# Mutating a minibinder against an ArsR family regulator

The target was a bacterial transcriptional regulator of the ArsR family.

Target sequence: MHREAALDRTFRALADPTRRSMIHALASGEARSAGELGARFRSAQPTISRHLKVLEQACLVERRVEGRVHRFRLRREPLAEASQWLERHQAFWTGAVDQLEQLLKESER

Starting binder: SLKAIKEAIQQLRIMFDSPFSAMQDALEKALTGEGEEEEEEDVFEAFEEAMKKGKKAMKKIIKEIKEYKKEEKEEEKEEEEEG

Predicted starting complex, target first:
């Protein structure tokens, strides 16, 4: 249950295409400022700061202060947890379908 | 019919596997940059809708299996009483 809330924040953070593009921009591991990220999306979005707050709340980015500049780096841990969640749930539903098949197979006799 | 139920189960398997594959692909593309930004839909909302449809289909199939088994029991009982 508690992990579900963190996973929900991860999926909600990934639901927005701008936030997915921001994650890609950080995927090299290089820390980037809000200004550097904003330059990519200047025509589409009102503020990069709101997107960064959502990403921070999902623990997908960490902020580092370098003088007066705040830089953001990708944290991959929530993505790995989301992938594992998907694998477990896919296995659960595959198993549920297998059980239906087995139930029907027994009635063929 | 038994054949129709078997086909429905095969379709149900695809209905559950496809949304999980799509979500895994979205996670990988977010990191690798392979995939364009164009025409991007809310992947999570699409996943939730697909899962809802799959669960609904599963309930229908369960009902069909129960009816099939009930009909087989009735046929076996009638054959024993006539034999």
């Amino acid at each position: 249950m508690h992990r579900e809330a963190a996973l929900d924040r991860t999926f909600r953070a990934l639901a927005d295409p701008t936030r997915r593009s921001m994650i890609h921009a950080l995927a090299s591991g290089e820390a980037r400022s809000a200004g550097e990220l904003g330059a990519r999306f200047r025509s589409a979005q009102p503020t990069i700061s709101r997107h960064l707050k959502v990403l921070e709340q999902a623990c997908l980015v960490e902020r580092r202060v370098e003088g007066r500049v705040h830089r953001f780096r990708l944290r991959r841990e929530p993505l790995a947890e989301a992938s594992q969640w998907l694998e477990r749930h896919q296995a659960f539903w595959t198993g549920a379908v297998d059980q239906l098949e087995q139930l029907l197979k027994e009635s063929e006799r | 019919s038994l054949k129709a139920i078997k086909e429905a189960i095969q379709q149900l398997r695809i209905m559950f596997d496809s949304p999980f594959s799509a979500m895994q692909d979205a996670l990988e593309k977010a990191l690798t940059g392979e995939g364009e930004e164009e025409e991007e839909e809310d992947v999570f909302e699409a996943f939730e809708e697909a899962m809802k449809k799959g669960k609904k289909a599963m309930k229908k199939i369960i009902k069909e299996i129960k009816e099939y088994k009930k009909e087989e029991k009735e046929e076996e009982k009638e054959e024993e009483e006539e034999g």

All structures and outcomes described here were computed, and none was measured in an experiment.

## Round 1: Phe16Arg, Glu37Leu, Lys55Ser

In the binder, Phe16 lay against the target's Trp93 and Val97, Lys55 also touched Trp93, and Glu37 grazed target Pro17. Predicted affinity fell sharply, and the variant could not be placed reliably. Putting a charge on this hydrophobic patch was a plausible cause, though the three mutations could not be separated. The starting binder remained the working design.

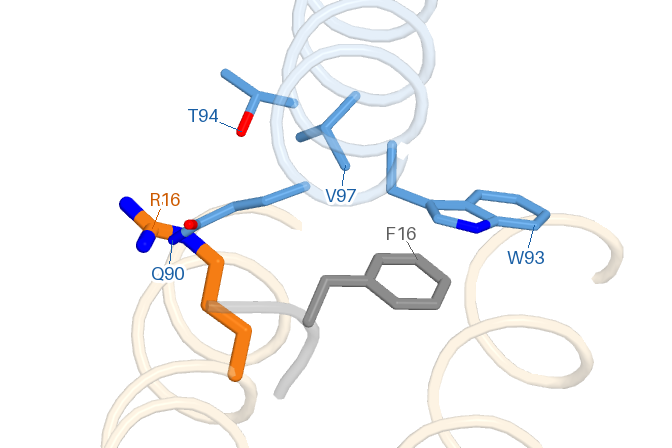
Phe16Arg laid onto the earlier pose near target Trp93 and Val97, with the old side chain gray, the new one orange and target residues blue. Here and below, any dashes link polar atoms that lie close in one sampled model; the text counts only contacts that most of the models share.

## Round 2: Leu27Phe, Leu31Phe, Phe47Tyr

Binder Leu27 touched the target's Leu14, Ala82 and Ser83, Leu31 met Leu79, and Phe47 rested on Trp85 and Leu86. The variant underperformed in silico. Phe31 reached further, to target residues including Ile23 and Leu74, Phe27 gained Phe11, and Tyr47 hydrogen-bonded to His89. However, binder Gln24 lost its bond to the backbone of target Ser83, so the larger rings may have displaced the helix.

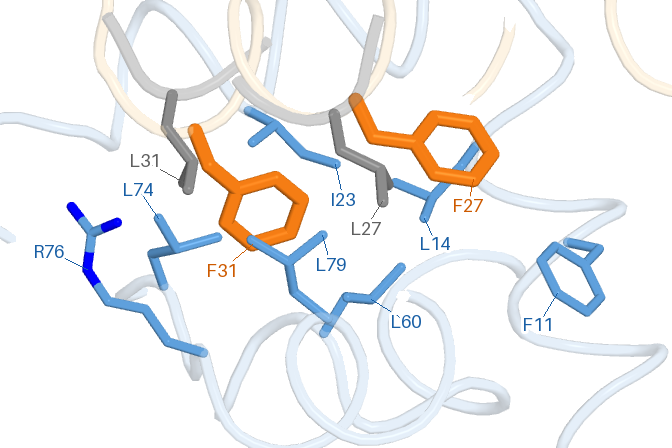
Leu31Phe and Leu27Phe among target Phe11, Leu14, Ile23, Leu74 and Leu79.

## Round 3: Phe16Tyr, Gly33Gln, Phe44Tyr

Binder Phe16 covered target Trp93 and Val97, the backbone of Gly33 hydrogen-bonded to target His24, and Phe44 touched target Phe11. The predicted effect was strongly negative, and no dependable complex emerged. A hydroxyl at 16 or the loss of a flexible loop glycine might have been responsible.

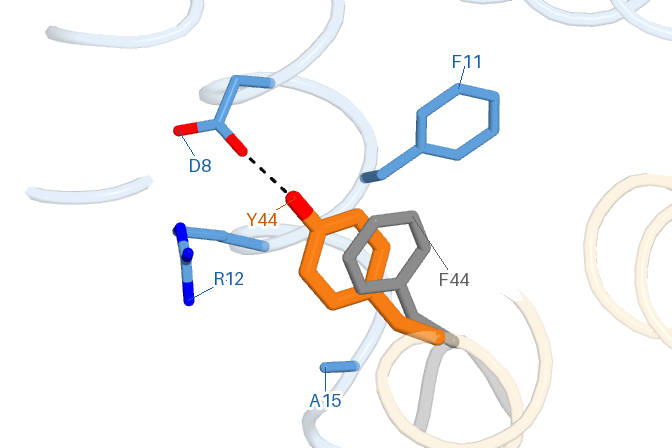
Phe44Tyr beside target Asp8, Phe11, Arg12 and Ala15.

## Round 4: Gln24Asn, Asp42Trp, Lys69Arg

Binder Gln24 hydrogen-bonded to the side chain and backbone of target Ser83 and leaned on Leu86. Asp42 brushed target Ala15, and Lys69 lay along target Leu103 and Ser107. Together the mutations were expected to hurt. Trp42 gained the target's Phe11, Leu14 and Ala15, and Arg69 kept the lysine's partners. Asn24, one methylene shorter than glutamine, lost the Ser83 bonds, which probably outweighed the added packing.

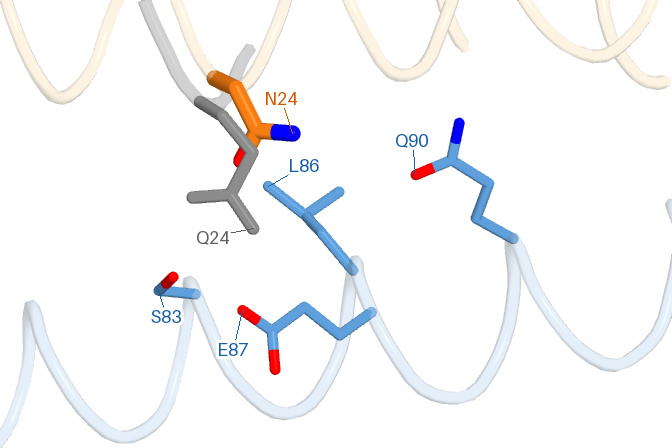
Gln24Asn facing target Ser83, Leu86 and Gln90.

## Round 5: Asp17Asn, Gly35Pro, Asp42Asn

Binder Asp17 hydrogen-bonded to target Thr94, Gly35 had no lasting contact, and Asp42 skimmed target Ala15. Predicted affinity rose, and this variant became the working design.

Asn17 bonded to both Gln90 and Thr94 of the target, perhaps because an amide can donate as well as accept hydrogen bonds. Pro35 and Asn42 added no contacts, although proline may have stiffened the loop. No mutation could be credited alone.

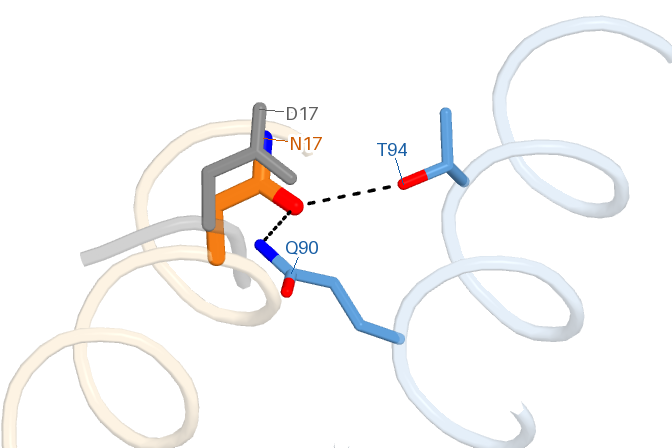
Asp17Asn next to target Gln90 and Thr94.

## Round 6: Phe20Tyr, Gln24Asn, Phe44Leu

Binder Phe20 nestled among the target's Leu86, His89, Gln90 and Trp93, Gln24 bonded to Ser83, and Phe44 met Phe11. This combination was far inferior by the score. Tyr20 kept its neighbors and added a bond to the backbone of target His89, while Leu44 touched target Phe11 and Arg12. Asn24 again lost Ser83, making it a likely contributor, possibly along with the missing ring at 44.

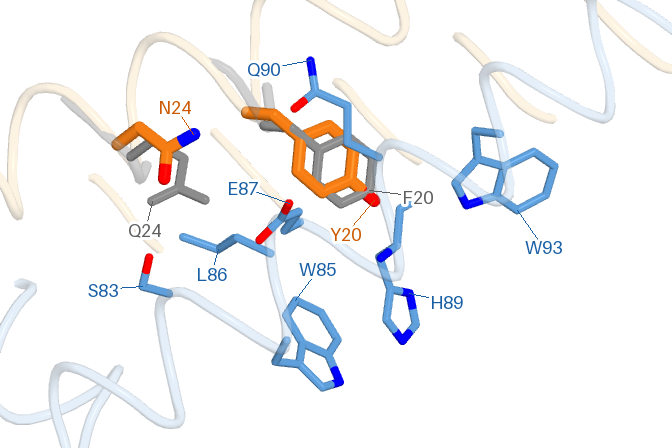
Phe20Tyr and Gln24Asn along target Ser83, Leu86, His89, Gln90 and Trp93.

## Round 7: Ile9Val, Gln24His, Leu27Ala

Binder Ile9 contacted target Leu100 and Glu101, while Gln24 and Leu27 converged on target Ser83, with Leu27 also touching Ala82. Predicted affinity dropped steeply. Val9 kept its partners, but His24 on the binder retained only target Leu86, and Ala27 made no lasting contact. Losing hydrogen bonds and packing on neighboring helical turns probably loosened this region.

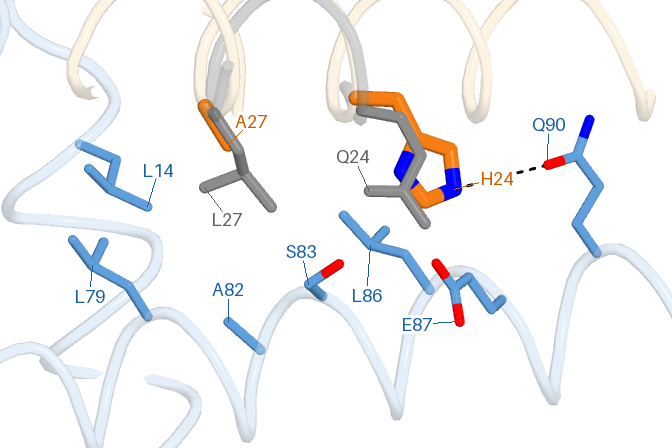
Gln24His and Leu27Ala opposite target Ala82, Ser83 and Leu86.

## Round 8: Phe16Leu, Phe20Ile, Lys69Val

The binder's Phe16 and Phe20 both pressed against target Trp93, and Lys69 touched target Leu103 and Ser107. The predicted effect was negative. Leu16 lost target Val97, Ile20 lost Trp93, and Val69 only grazed Ser107. Binder Asn17, between the two former rings, also lost its hydrogen bonds. The smaller aliphatic side chains seemed unable to fill the space the rings had occupied.

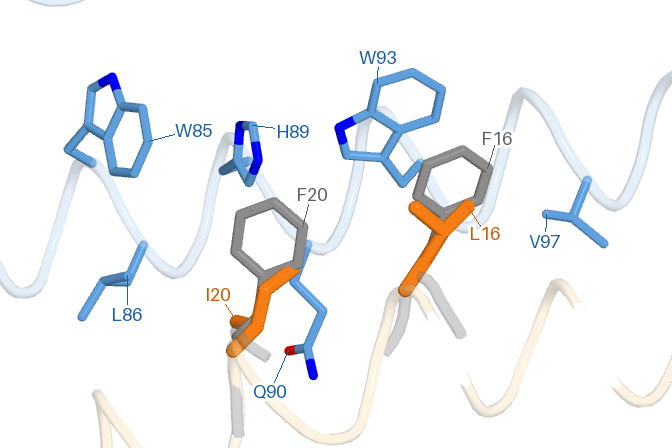
Phe20Ile and Phe16Leu around target Leu86, His89, Trp93 and Val97.

## Round 9: Phe16Val, Leu27Met, Glu72Ala

Binder Phe16 spanned target Trp93 and Val97, Leu27 touched target Ala82 and Ser83, and Glu72 brushed target Ser107. In silico, the variant underperformed the working design. Met27 extended to the target's Leu14 and Leu79, and Ala72 had no persistent partner. Val16, like leucine before it, lost target Val97, again suggesting that this position needed a ring's reach.

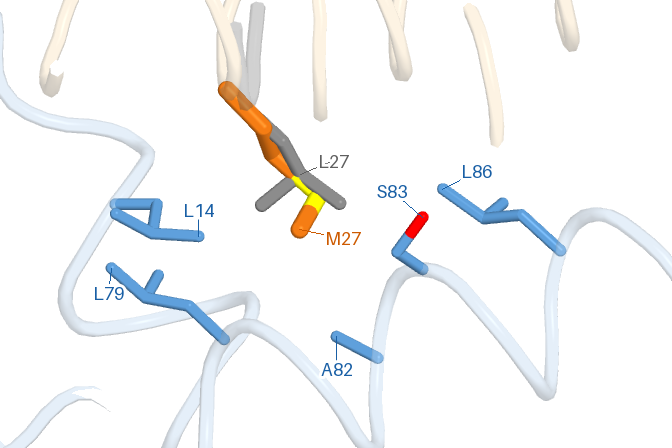
Leu27Met near target Leu14, Leu79, Ala82 and Ser83.

## Round 10: Arg13Val, Phe20Gln, Leu27Phe

Binder Arg13 lay over target Val97 and formed salt bridges with Asp98 and Glu101. Phe20 sat between target Leu86 and Trp93, and Leu27 against Ala82 and Ser83. These mutations were expected to hurt badly, and the binding mode became uncertain. Removing the charge that complemented an acidic patch, while making a central hydrophobic residue polar, could explain the loss.

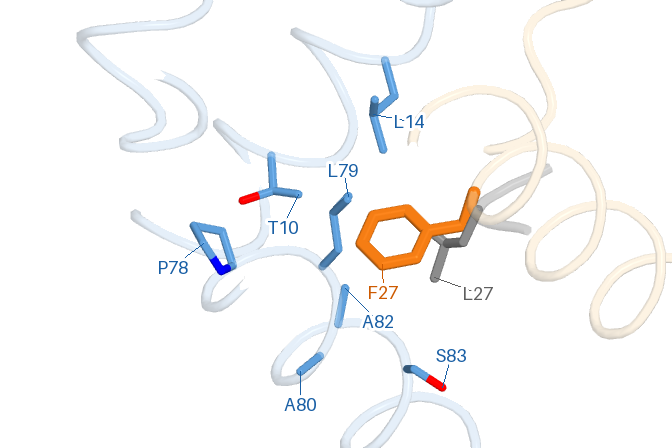
Leu27Phe laid onto the earlier pose near target Leu14, Leu79, Ala82 and Ser83.

## Round 11: Lys6Gln, Gln10His, Lys69Arg

Binder Lys6 formed a salt bridge with target Glu108, Gln10 grazed target Glu101, and Lys69 met target Leu103 and Ser107. Predicted affinity was essentially unchanged, and the working design stayed. Gln6 gave up its bridge and His10 had no lasting contact, while Arg69 bridged to target Glu106. These peripheral charge pairs either offset each other or mattered little.

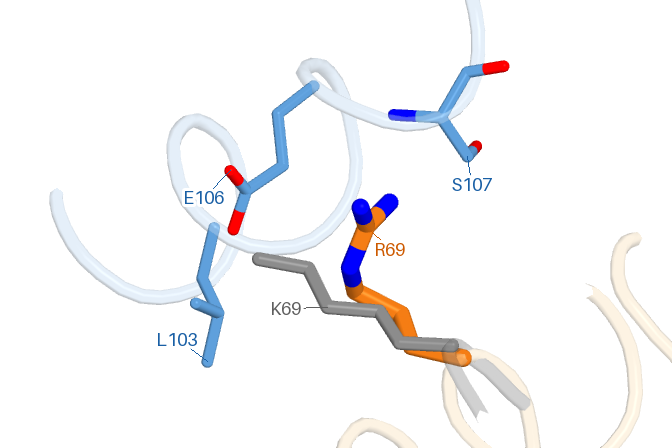
Lys69Arg beside target Leu103, Glu106 and Ser107.

## Round 12: Leu31Asn, Glu39Gln, Phe44Ser

Binder Leu31 touched target Leu79 and bonded through its backbone to target His24. Glu39 had no regular partner, and Phe44 rested on target Phe11. The variant was greatly inferior by the score and had no trustworthy placement. Small polar residues at 31 and 44 presumably left hydrophobic target surface uncovered.

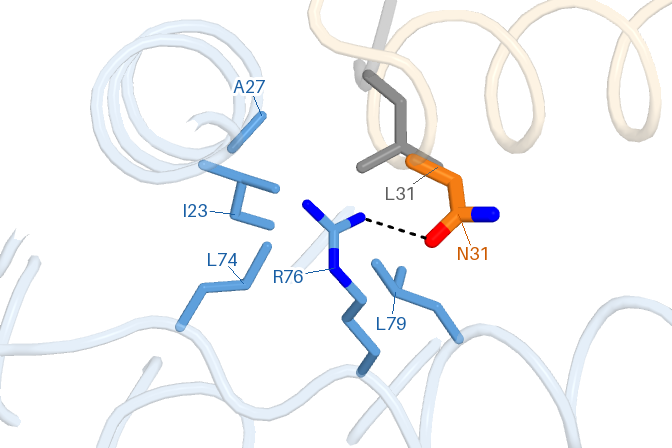
Leu31Asn near target Ile23, Leu74, Arg76 and Leu79.

## Round 13: Phe16His, Met58Gly, Ile61Met

Binder Phe16 and Met58 shared target Trp93, with Met58 also reaching Ala96 and Leu100, which Ile61 lightly touched. Predicted affinity plunged, leaving the complex poorly defined. Histidine offered a smaller, more polar ring, while glycine removed a side chain and tends to destabilize helices. Either could have undermined the packing around Trp93.

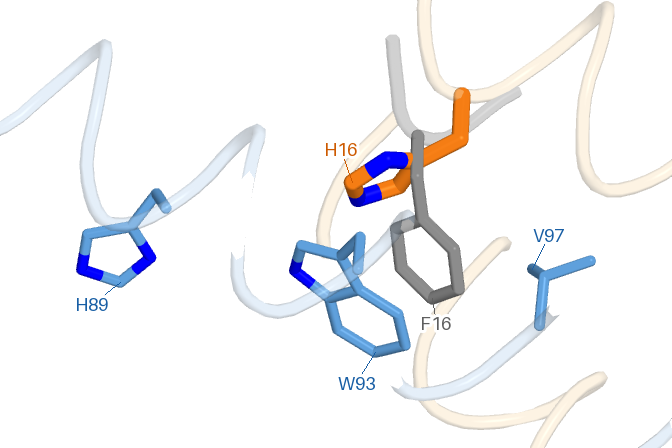
Phe16His near target His89, Trp93 and Val97.

## Round 14: Arg13Ile, Phe20Ile, Thr32Asn

Binder Arg13 paired with target Asp98 and Glu101, Phe20 filled the space between target Leu86 and Trp93, and Thr32 skimmed target His24. The predicted effect was severely negative, with no reliable docking arrangement. Ile20 had still allowed a defined complex in round 8, which cast suspicion on the lost arginine, although the accompanying mutations differed.

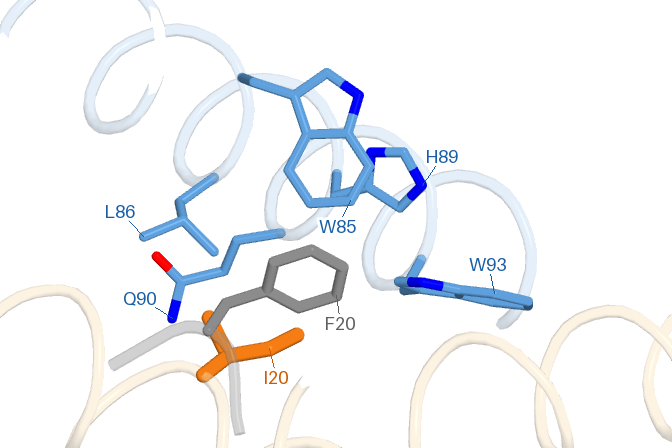
Phe20Ile among target Leu86, His89, Gln90 and Trp93.

## Round 15: Leu31Arg, Glu41Lys, Lys69Tyr

Binder Leu31 contacted target Leu79 and His24, Glu41 had no stable contact, and Lys69 lay by target Leu103 and Ser107. The variant tied approximately with the working design in silico and was not kept. Arg31 still touched target Leu79, perhaps through its aliphatic stem. The backbone of Lys41 bonded to target Arg20, and Tyr69 bonded to the backbone of target Leu103, but backbone-mediated bonds to target His24 were lost.

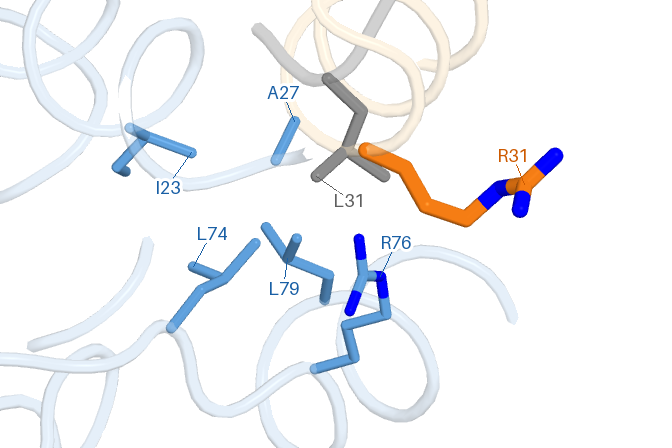
Leu31Arg near target Ile23, Arg76 and Leu79.

## Round 16: Phe20Tyr, Glu41Val, Lys69Glu

Binder Phe20 contacted the target's Leu86, His89, Gln90 and Trp93, Glu41 had no steady partner, and Lys69 touched Leu103 and Ser107. The predicted effect was neutral, so the working design stood. Tyr20 preserved the ring's contacts, Val41 added none, and Glu69 hydrogen-bonded to target Ser107. Tyrosine thus seemed acceptable at 20, suggesting that the loss in round 6 came from the other mutations.

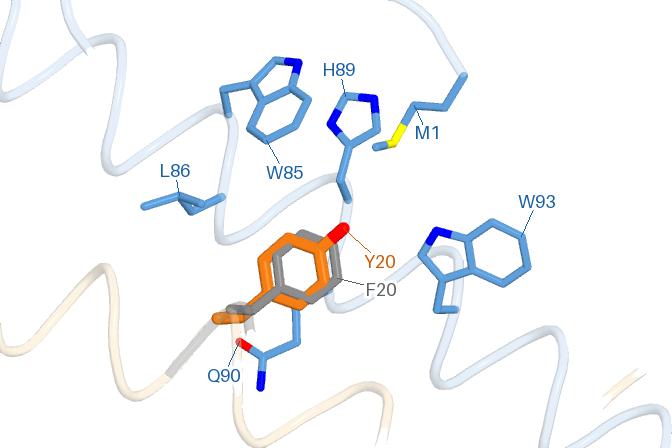
Phe20Tyr among target Leu86, His89, Gln90 and Trp93.

## Round 17: Glu39Pro, Phe44Tyr, Ile65Val

Binder Glu39 had no lasting contact, Phe44 touched target Phe11, and Ile65 met target Leu100 and Leu103. The variant outperformed the working design in silico and replaced it.

Tyr44 kept target Phe11, added Arg12 and Ala15, and hydrogen-bonded to Asp8. Pro39 settled against target Pro17, the backbone of binder Glu40 bonded to target Arg20, and Val65 kept both leucines. A better seated loop and a ring with a polar partner may both have helped. Phe44Tyr had also appeared in round 3, so that loss probably arose from its companions.

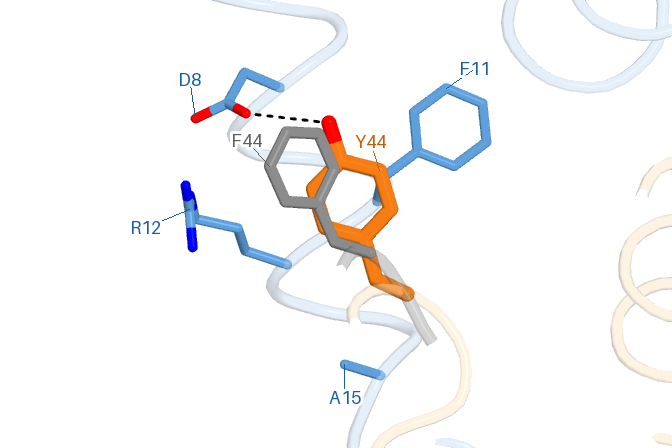
Phe44Tyr with target Asp8, Phe11, Arg12 and Ala15.

## The resulting design

The best design overall came from round 17 and had a confidently predicted interface. It carried Asp17Asn, Gly35Pro, Glu39Pro, Asp42Asn, Phe44Tyr and Ile65Val.

Final binder: SLKAIKEAIQQLRIMFNSPFSAMQDALEKALTGEPEEEPEENVYEAFEEAMKKGKKAMKKIIKEVKEYKKEEKEEEKEEEEEG

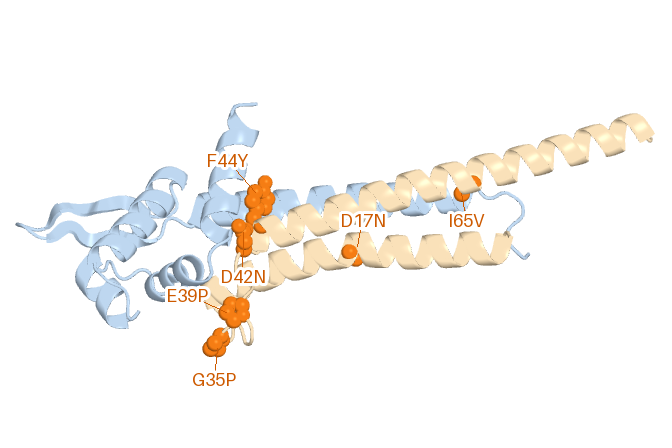
The whole final complex, with the target pale blue, the binder pale orange and side chains that differ from the start as orange spheres.

## What this target wants from a binder

The predictions favored aromatic rings around target Trp93: phenylalanine at binder position 16, and phenylalanine or tyrosine at 20. Around them, they favored Arg13 facing target Asp98 and Glu101, Asn17 bonding to target Gln90 and Thr94, and Gln24 reaching target Ser83. Leucine at 27 and methionine at 58 supplied further hydrophobic packing. Near the target's N-terminus, the preferred design combined Tyr44, against target Phe11 and Asp8, with prolines in the binder's loop. Binder position 69 tolerated varied chemistry, and 31 accepted arginine as well as leucine.

The predictions disfavored variants that replaced Phe16, Arg13 or Gln24, removed the ring at 20 or 44, or put alanine or phenylalanine at 27. Because mutations always came in groups, these preferences remained inferences. Across the rounds, added contacts did not rescue predicted affinity when the central rings or the hydrogen bonds to target Ser83 were disturbed.